The target was a YolD-like family protein from the Terrabacteria group.

Target sequence: MSRGMKKFLPFASLKEQALFLAEMQQQKKRVEKPTLSEDQCAEINRVLSEYTGETVLIYYYNRGFIKTHQAKIKKIDTLYKRLVFTDLTVSFTNLLHIEII

Starting nanobody binder (both chains numbered sequentially): EVQLVESGGGLVQPGGSLRLSCAASGFINIFSVRAWFRQAPGKEREGVSGISTASDNTYYADSVKGRFTISSDNAKNTVYLQMNSLRPEDTAVYYCARRDSREYPSFDPRLYPYWGKGTLVTVSS

Here is the predicted structure of the unmutated complex.
């Protein structure tokens, strides 16, 4: 039986939340930086701790917008608290989602 | 599996100093809140200090502000608690705890799924 069909449905997954926010960016509206749940944080920790050089898809916050990037990670920099890619650096505090593709 | 190992406890005179360490084994801990709690005999476990590894934001209980300093060494996956100007009321078993979050540290022990076994600190004349 479907849940919540008679009212506004909450986001069912982290990816669905990210897609909704990216759609708002397509409409050129600024958003506040999303708060991550502990499950979201644990997932990011897991993906990075198991990382062996795969191409990743990340969602990150940048000056009011949610952006994406697909690349291999050059460095997981725990000293300066950032993911380093060839042409992009993302602070840990701006990283919203990561998955292996 | 996640393991947290405290060390550095011991016996010290009032006014003295100790440095506690909490090592976390075997993983990259990007979004983590690390916290120190303590429990004195006959009392409930209480928060002491916490740090977010994503931002280095720190938090201290009012009773320890200005005397205790929390810090992290991310290369060693280790968090430290420098305890200065120790008082007899600081006597307790000190526990480190961890949860997956980038939010501000919380002193609600029910929010922390991962705990060390504790290290005893005794402040006595």
């Amino acid at each position: 039986m479907s849940r919540g069909m008679k009212k506004f449905l909450p986001f069912a997954s982290l990816k669905e939340q990210a897609l909704f926010l990216a759609e708002m960016q397509q409409q050129k509206k600024r958003v506040e930086k999303p708060t991550l749940s502990e499950d979201q944080c644990a997932e990011i920790n897991r993906v990075l701790s198991e990382y062996t050089g795969e191409t990743v898809l990340i969602y990150y916050y940048n000056r009011g917008f949610i952006k994406t990037h697909q690349a291999k990670i050059k460095k997981i920099d725990t000293l300066y608290k950032r993911l380093v890619f060839t042409d992009l650096t993302v602070s840990f505090t701006n990283l919203l989602h990561i998955e292996i593709i | 599996e996640v393991q947290l190992v405290e060390s550095g406890g011991g016996l010290v005179q009032p006014g003295g100093s100790l440095r506690l360490s909490c090592a976390a084994s075997g993983f990259i801990n990007i979004f983590s809140v690390r916290a120190w709690f303590r429990q004195a005999p006959g009392k409930e476990r209480e928060g002491v200090s916490g740090i977010s590894t994503a931002s280095d934001n720190t938090y201290y209980a009012d009773s320890v502000k200005g005397r205790f300093t929390i810090s992290s060494d991310n290369a060693k996956n280790t968090v430290y608690l420098q305890m200065n100007s120790l008082r007899p009321e600081d006597t307790a078993v000190y526990y480190c705890a961890r949860r997956d979050s980038r939010e501000y540290p919380s002193f609600d022990p029910r929010l922390y799924p991962y705990w060390g076994k504790g290290t005893l600190v005794t402040v006595s004349s």

All structures and outcomes below are computational predictions, and none was measured in an experiment.

## Design 1: I28Q and R102E

Together, I28Q in CDR1 and R102E in CDR3 were predicted to be strongly deleterious. Binder I28 had been peripheral, whereas R102 had lain against target L36 and hydrogen-bonded to the backbone of target P34, T93 and L95. The variant could not be placed reliably. Glutamate cannot replace arginine as a donor to backbone carbonyls, a plausible cause, although I28Q may have contributed. The starting nanobody remained the running best.

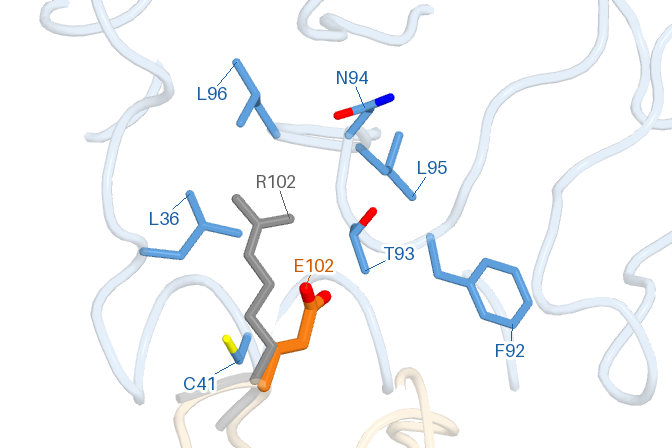
R102E near target L36, T93 and L95, with the variant laid onto the earlier design's pose (old side chain gray, new one orange, target residues blue). Only one of the repeated predictions is pictured each time, with dashes for its possible hydrogen bonds; some don't hold up in repeat predictions, and the text doesn't count them.

## Design 2: S55R and D56P

The CDR2 edits S55R and D56P were also predicted to be strongly deleterious and were dropped. Binder S55 had only grazed target K81 and T93, and D56 had formed a salt bridge with that lysine. No dependable complex emerged. Arginine may have been repelled by the lysine, or proline may have distorted the loop.

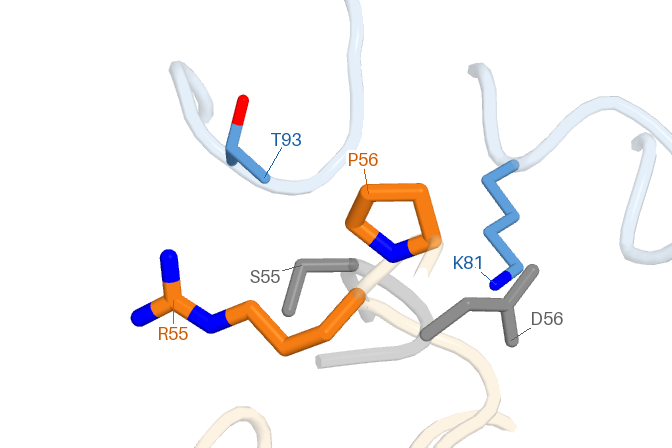
S55R and D56P beside target K81 and T93.

## Design 3: I28P and R102I

Pairing I28P with R102I was predicted to be deleterious. The proline gained contact with target S49, but the isoleucine only brushed target C41 and T93, giving up the arginine's backbone hydrogen bonds and its contact with target L36. A short, nonpolar side chain seemed poorly suited to reaching those groups, though its effect was not isolated. Neither edit was kept.

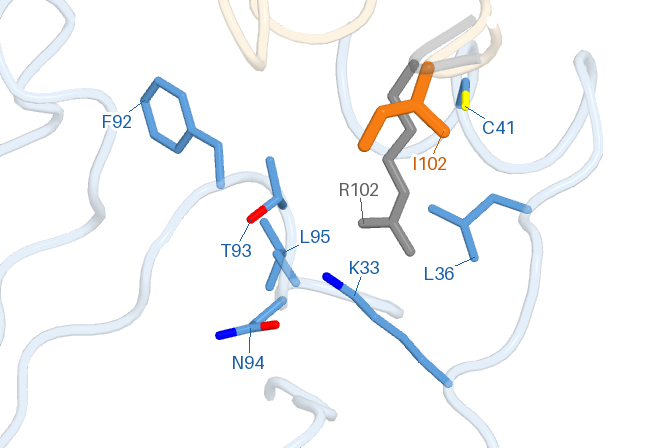
R102I with target L36, C41, T93 and L95.

## Design 4: F31W and R102F

A strongly deleterious effect was predicted for F31W with R102F, and both were discarded. Binder F31, in CDR1, had nestled among target L36, C41, I44 and F92, with a backbone hydrogen bond to target N45. The variant's placement was uncertain. Tryptophan may have been too large for this hydrophobic patch, while phenylalanine at 102 offered no side-chain hydrogen bonds.

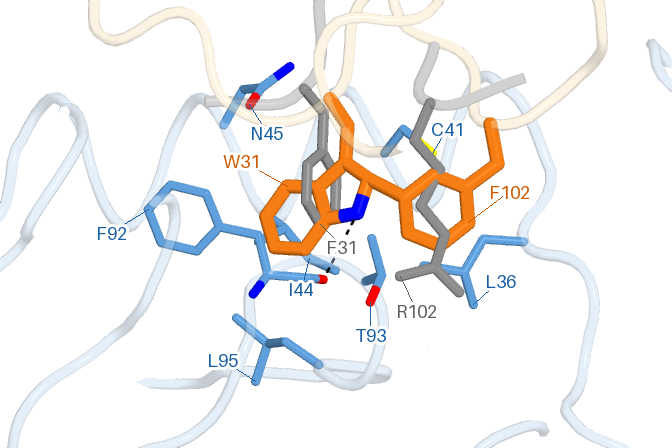
F31W and R102F among target L36, C41, I44, F92 and T93.

## Design 5: S55F

On its own, S55F was predicted to be deleterious. The ring rested against target T93, which the serine had hardly reached, so the contacts did not explain the decline. A large hydrophobic group may have been out of place beside this polar residue. The running best was unchanged.

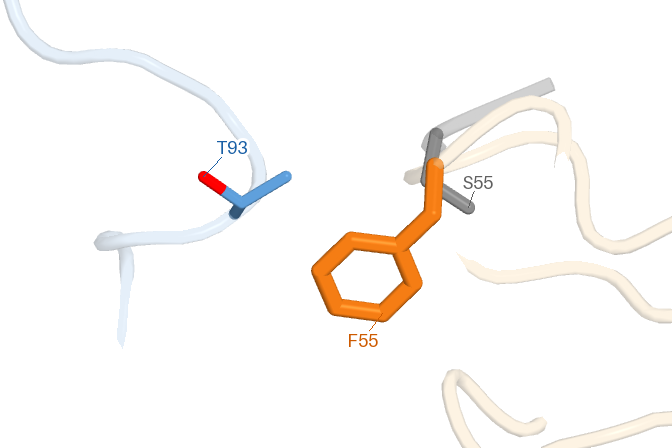
S55F next to target T93.

## Design 6: A54Y and S55E

The combination of A54Y and S55E in CDR2 was predicted to be neutral. Both original residues had made only marginal contact. The tyrosine now leaned on target T93, and the glutamate hydrogen-bonded to it. Binder I30 also gained contact with target I44, and binder R102 with target C41. These additions brought no net advantage, and the edits were not retained.

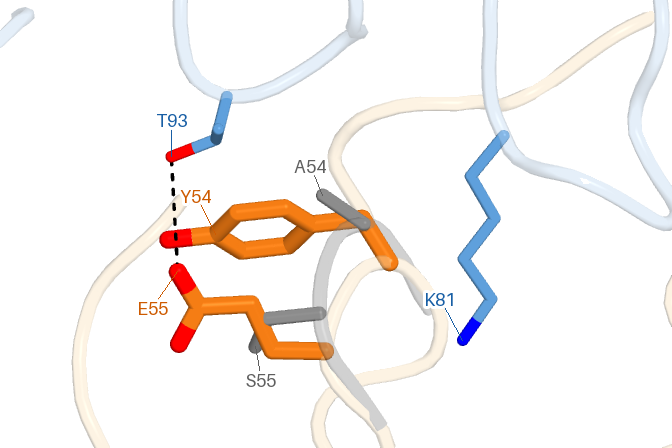
A54Y and S55E near target K81 and T93.

## Design 7: D100T

D100T, in CDR3, was predicted to be strongly beneficial. Like the aspartate, the threonine sat against C41 and A42 on a target helix, but it lost the hydrogen bond to target N45. Binder R102 also lost its bond to the backbone of target L95. The gain therefore probably reflected better-matched chemistry: threonine removed a negative charge near target E38 and offered a methyl group to a largely nonpolar surface. This design became the running best.

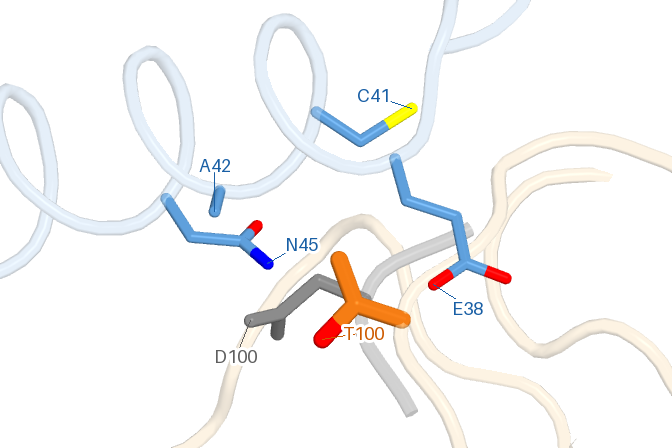
D100T facing target E38, C41, A42 and N45.

## Design 8: D56G and S101A

Adding D56G in CDR2 and S101A in CDR3 was predicted to be beneficial. Glycine gave up the salt bridge to target K81, and alanine, like the serine before it, only skimmed target C41. Binder T100 gained contact with target E38, while binder R99 lost its salt bridge to that residue. The loops may have settled more favorably, but neither edit could be credited alone. Both joined D100T in the new running best.

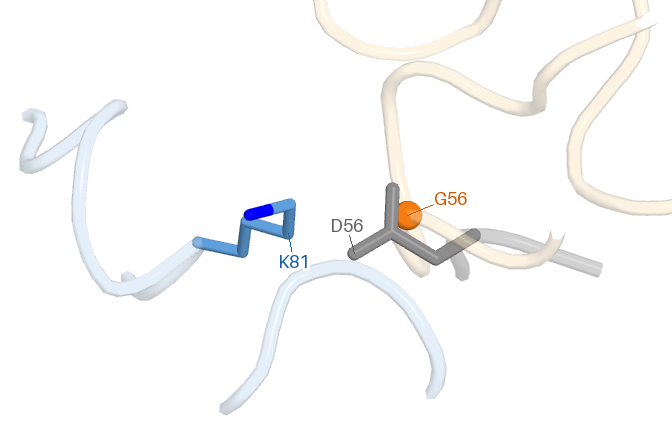
D56G beside target K81.

## Design 9: T53A and R102Y

T53A in CDR2, combined with R102Y, was predicted to be neutral. Binder position 53 had little contact with target K81 before or after. In the running best, R102 hydrogen-bonded to the backbone of target P34 and touched target L36 and T93. Tyrosine instead lay across target T35, L36 and C41 and bonded to the backbone of target T93, and the salt bridge from binder R99 to target E38 returned. A ring bearing a hydroxyl could apparently serve both of the arginine's roles. The pair was not carried forward.

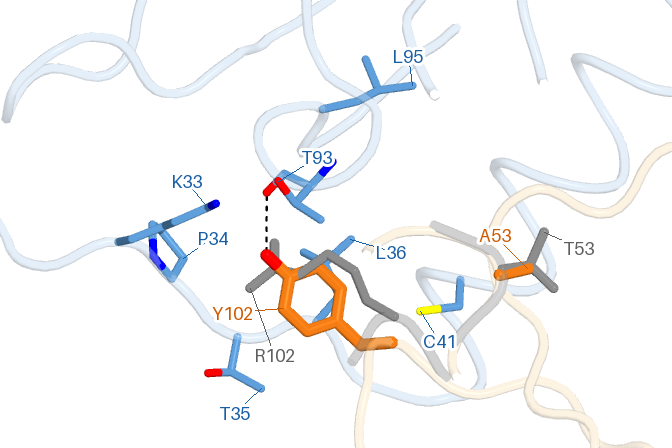
R102Y and T53A, shown with target P34, T35, L36, C41 and T93.

## Design 10: A54S

The single edit A54S was predicted to be deleterious and was set aside. Serine, like alanine, stayed at the fringe of target K81, F92 and T93. Binder R99 regained its salt bridge with target E38 as binder T100 lost contact there, reversing the exchange seen in design 8. The local contacts gave no clear reason for the decline.

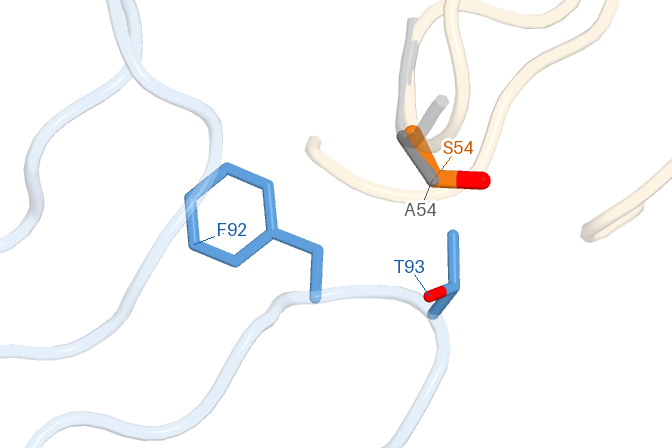
A54S near target F92 and T93.

## Design 11: A54I

For A54I, the predicted effect was strongly deleterious. Alanine had only lightly touched target K81, F92 and T93, yet with isoleucine no reliable binding arrangement was found. Size alone was an unlikely cause, since tyrosine had been accommodated in design 6, albeit alongside S55E in an earlier background. Branching close to the backbone may have strained CDR2. Alanine was retained.

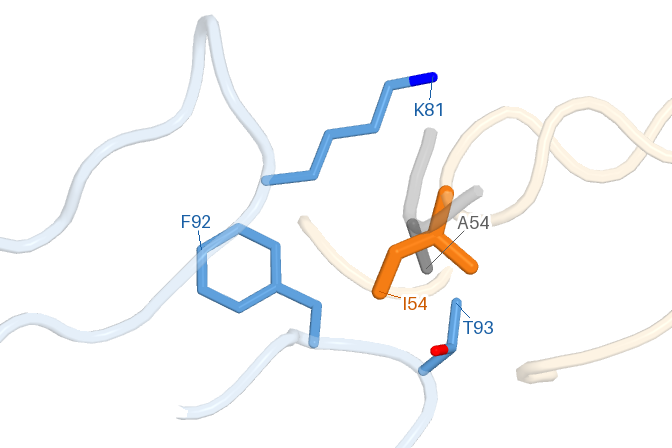
A54I with target K81, F92 and T93.

## Design 12: A54S and R102Y

Combining A54S with R102Y was predicted to be deleterious. The serine remained peripheral, and the tyrosine again traded the bond to target P34 for one to the backbone of target T93 while covering target T35, L36 and C41. Binder N74 gained packing against target T78, and the salt bridge from binder R99 to target E38 reappeared. The outcome resembled that of A54S alone, suggesting that tyrosine changed little. Neither edit was adopted.

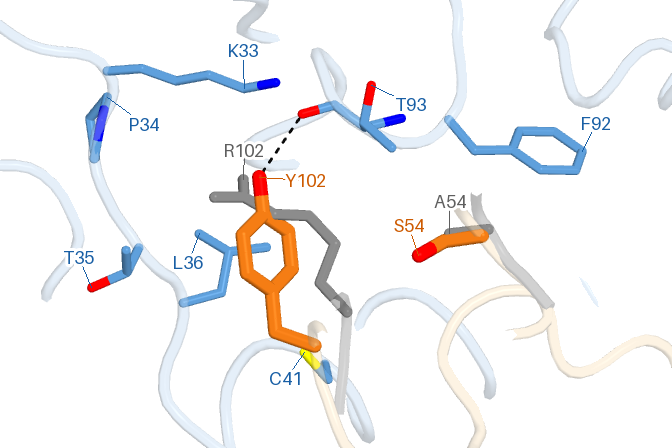
R102Y and A54S with target P34, T35, L36, C41, F92 and T93.

## Design 13: I30L

I30L, in CDR1, was predicted to be strongly deleterious. Leucine preserved the backbone hydrogen bond to target N45 and the contacts with target L48 and F92, and it also reached target T78. Binder F31 and R102 gained contacts with target L95, but framework residue N74 lost its hydrogen bond to the backbone of target T78. Moving the side-chain branch outward may have shifted the binder's seating enough to break that bond. The running best kept isoleucine.

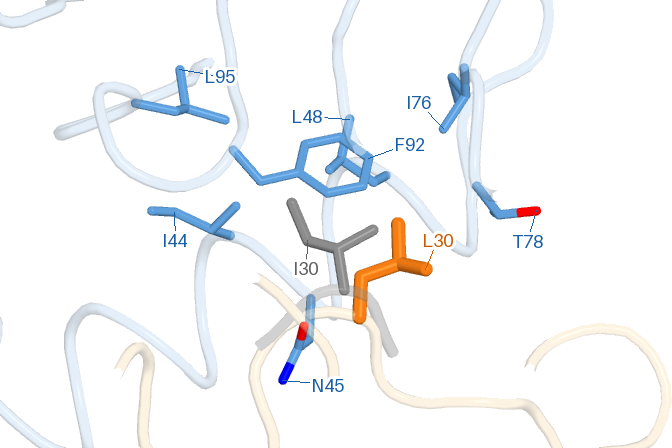
I30L among target N45, L48, T78 and F92.

## Design 14: I28N and E103G

The prediction for I28N in CDR1 with E103G in CDR3 was strongly deleterious, so neither was kept. Binder I28 had been just within reach of target T78, and binder E103 of target T93. Such faint contacts did not explain why the variant lacked a well-defined position on the target. Either residue may have supported the shape of its own loop.

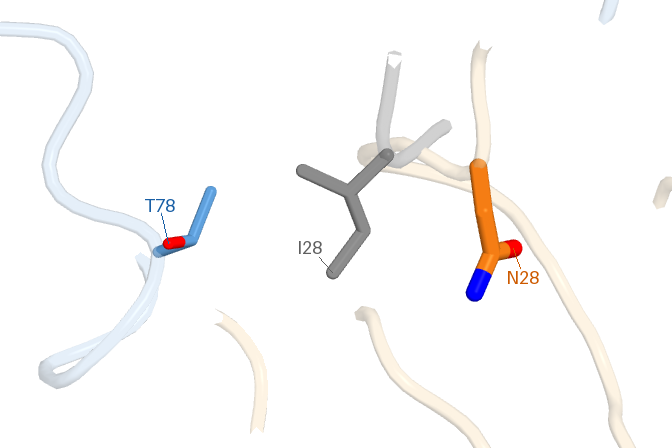
I28N near target T78.

## Design 15: V33I and A54S

V33I in CDR1, together with A54S, was predicted to be neutral. Neither valine nor isoleucine at binder position 33 made consistent contact with the target, and the serine again only grazed target K81, F92 and T93. Since A54S alone had been deleterious, V33I may have compensated from within the nanobody. The running best did not change.

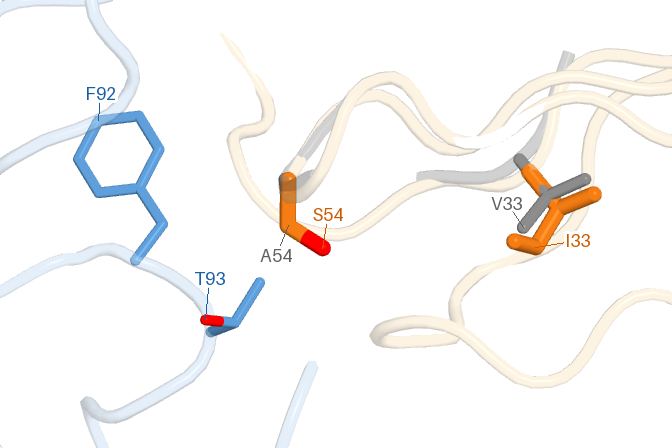
A54S and V33I, shown with target F92 and T93.

## Design 16: T100G

T100G was predicted to be strongly deleterious and was not retained. Threonine had fitted against target E38, C41 and A42, and without it the complex could not be modelled with confidence. Glycine removed that packing and probably loosened CDR3. The advantage of threonine over aspartate thus appeared to involve more than the removal of a charge.

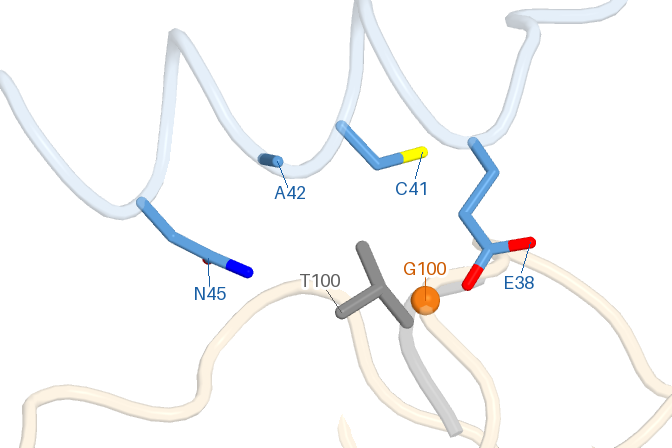
T100G opposite target E38, C41, A42 and N45.

## Overall best and target preferences

Design 8, carrying D56G, D100T and S101A, was the overall best. It was predicted to be a large improvement on the start, with a confidently modelled interface.

Final sequence: EVQLVESGGGLVQPGGSLRLSCAASGFINIFSVRAWFRQAPGKEREGVSGISTASGNTYYADSVKGRFTISSDNAKNTVYLQMNSLRPEDTAVYYCARRTAREYPSFDPRLYPYWGKGTLVTVSS

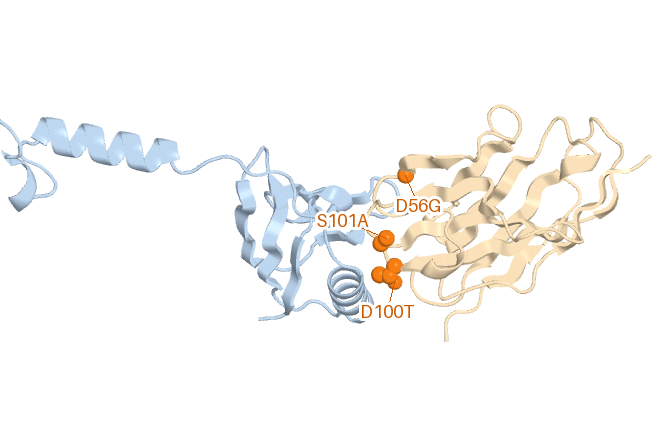
The whole final complex, with the target pale blue, the binder pale orange and side chains that differ from the start as orange spheres.

The predictions favored a closely fitted hydrophobic core in CDR1. Binder I30 met target L48 and F92, binder F31 met target L36, C41, I44 and F92, and both made backbone hydrogen bonds to target N45. Around them, binder F27 and N29 touched target S49 and N45, respectively, and binder N74 bonded to the backbone of target T78. Even leucine at 30 was disfavored, as was tryptophan at 31 in the one pairing tried.

In CDR3, the predictions favored a small, uncharged side chain at 100 that could still pack against target E38, C41 and A42, with threonine far ahead of aspartate and glycine. Position 102 appeared to need a long side chain able to contact target L36 and donate a hydrogen bond to the nearby target backbone. Arginine did this and tyrosine seemed comparable, whereas glutamate, isoleucine and phenylalanine occurred only in deleterious pairs.

At the periphery, the predictions favored keeping binder A54 over serine or isoleucine and avoiding phenylalanine at 55. Every design that replaced binder I28 was deleterious, although each carried a second edit. The salt bridges to target E38 and K81 appeared dispensable, and extra contacts alone were a poor guide to predicted improvement.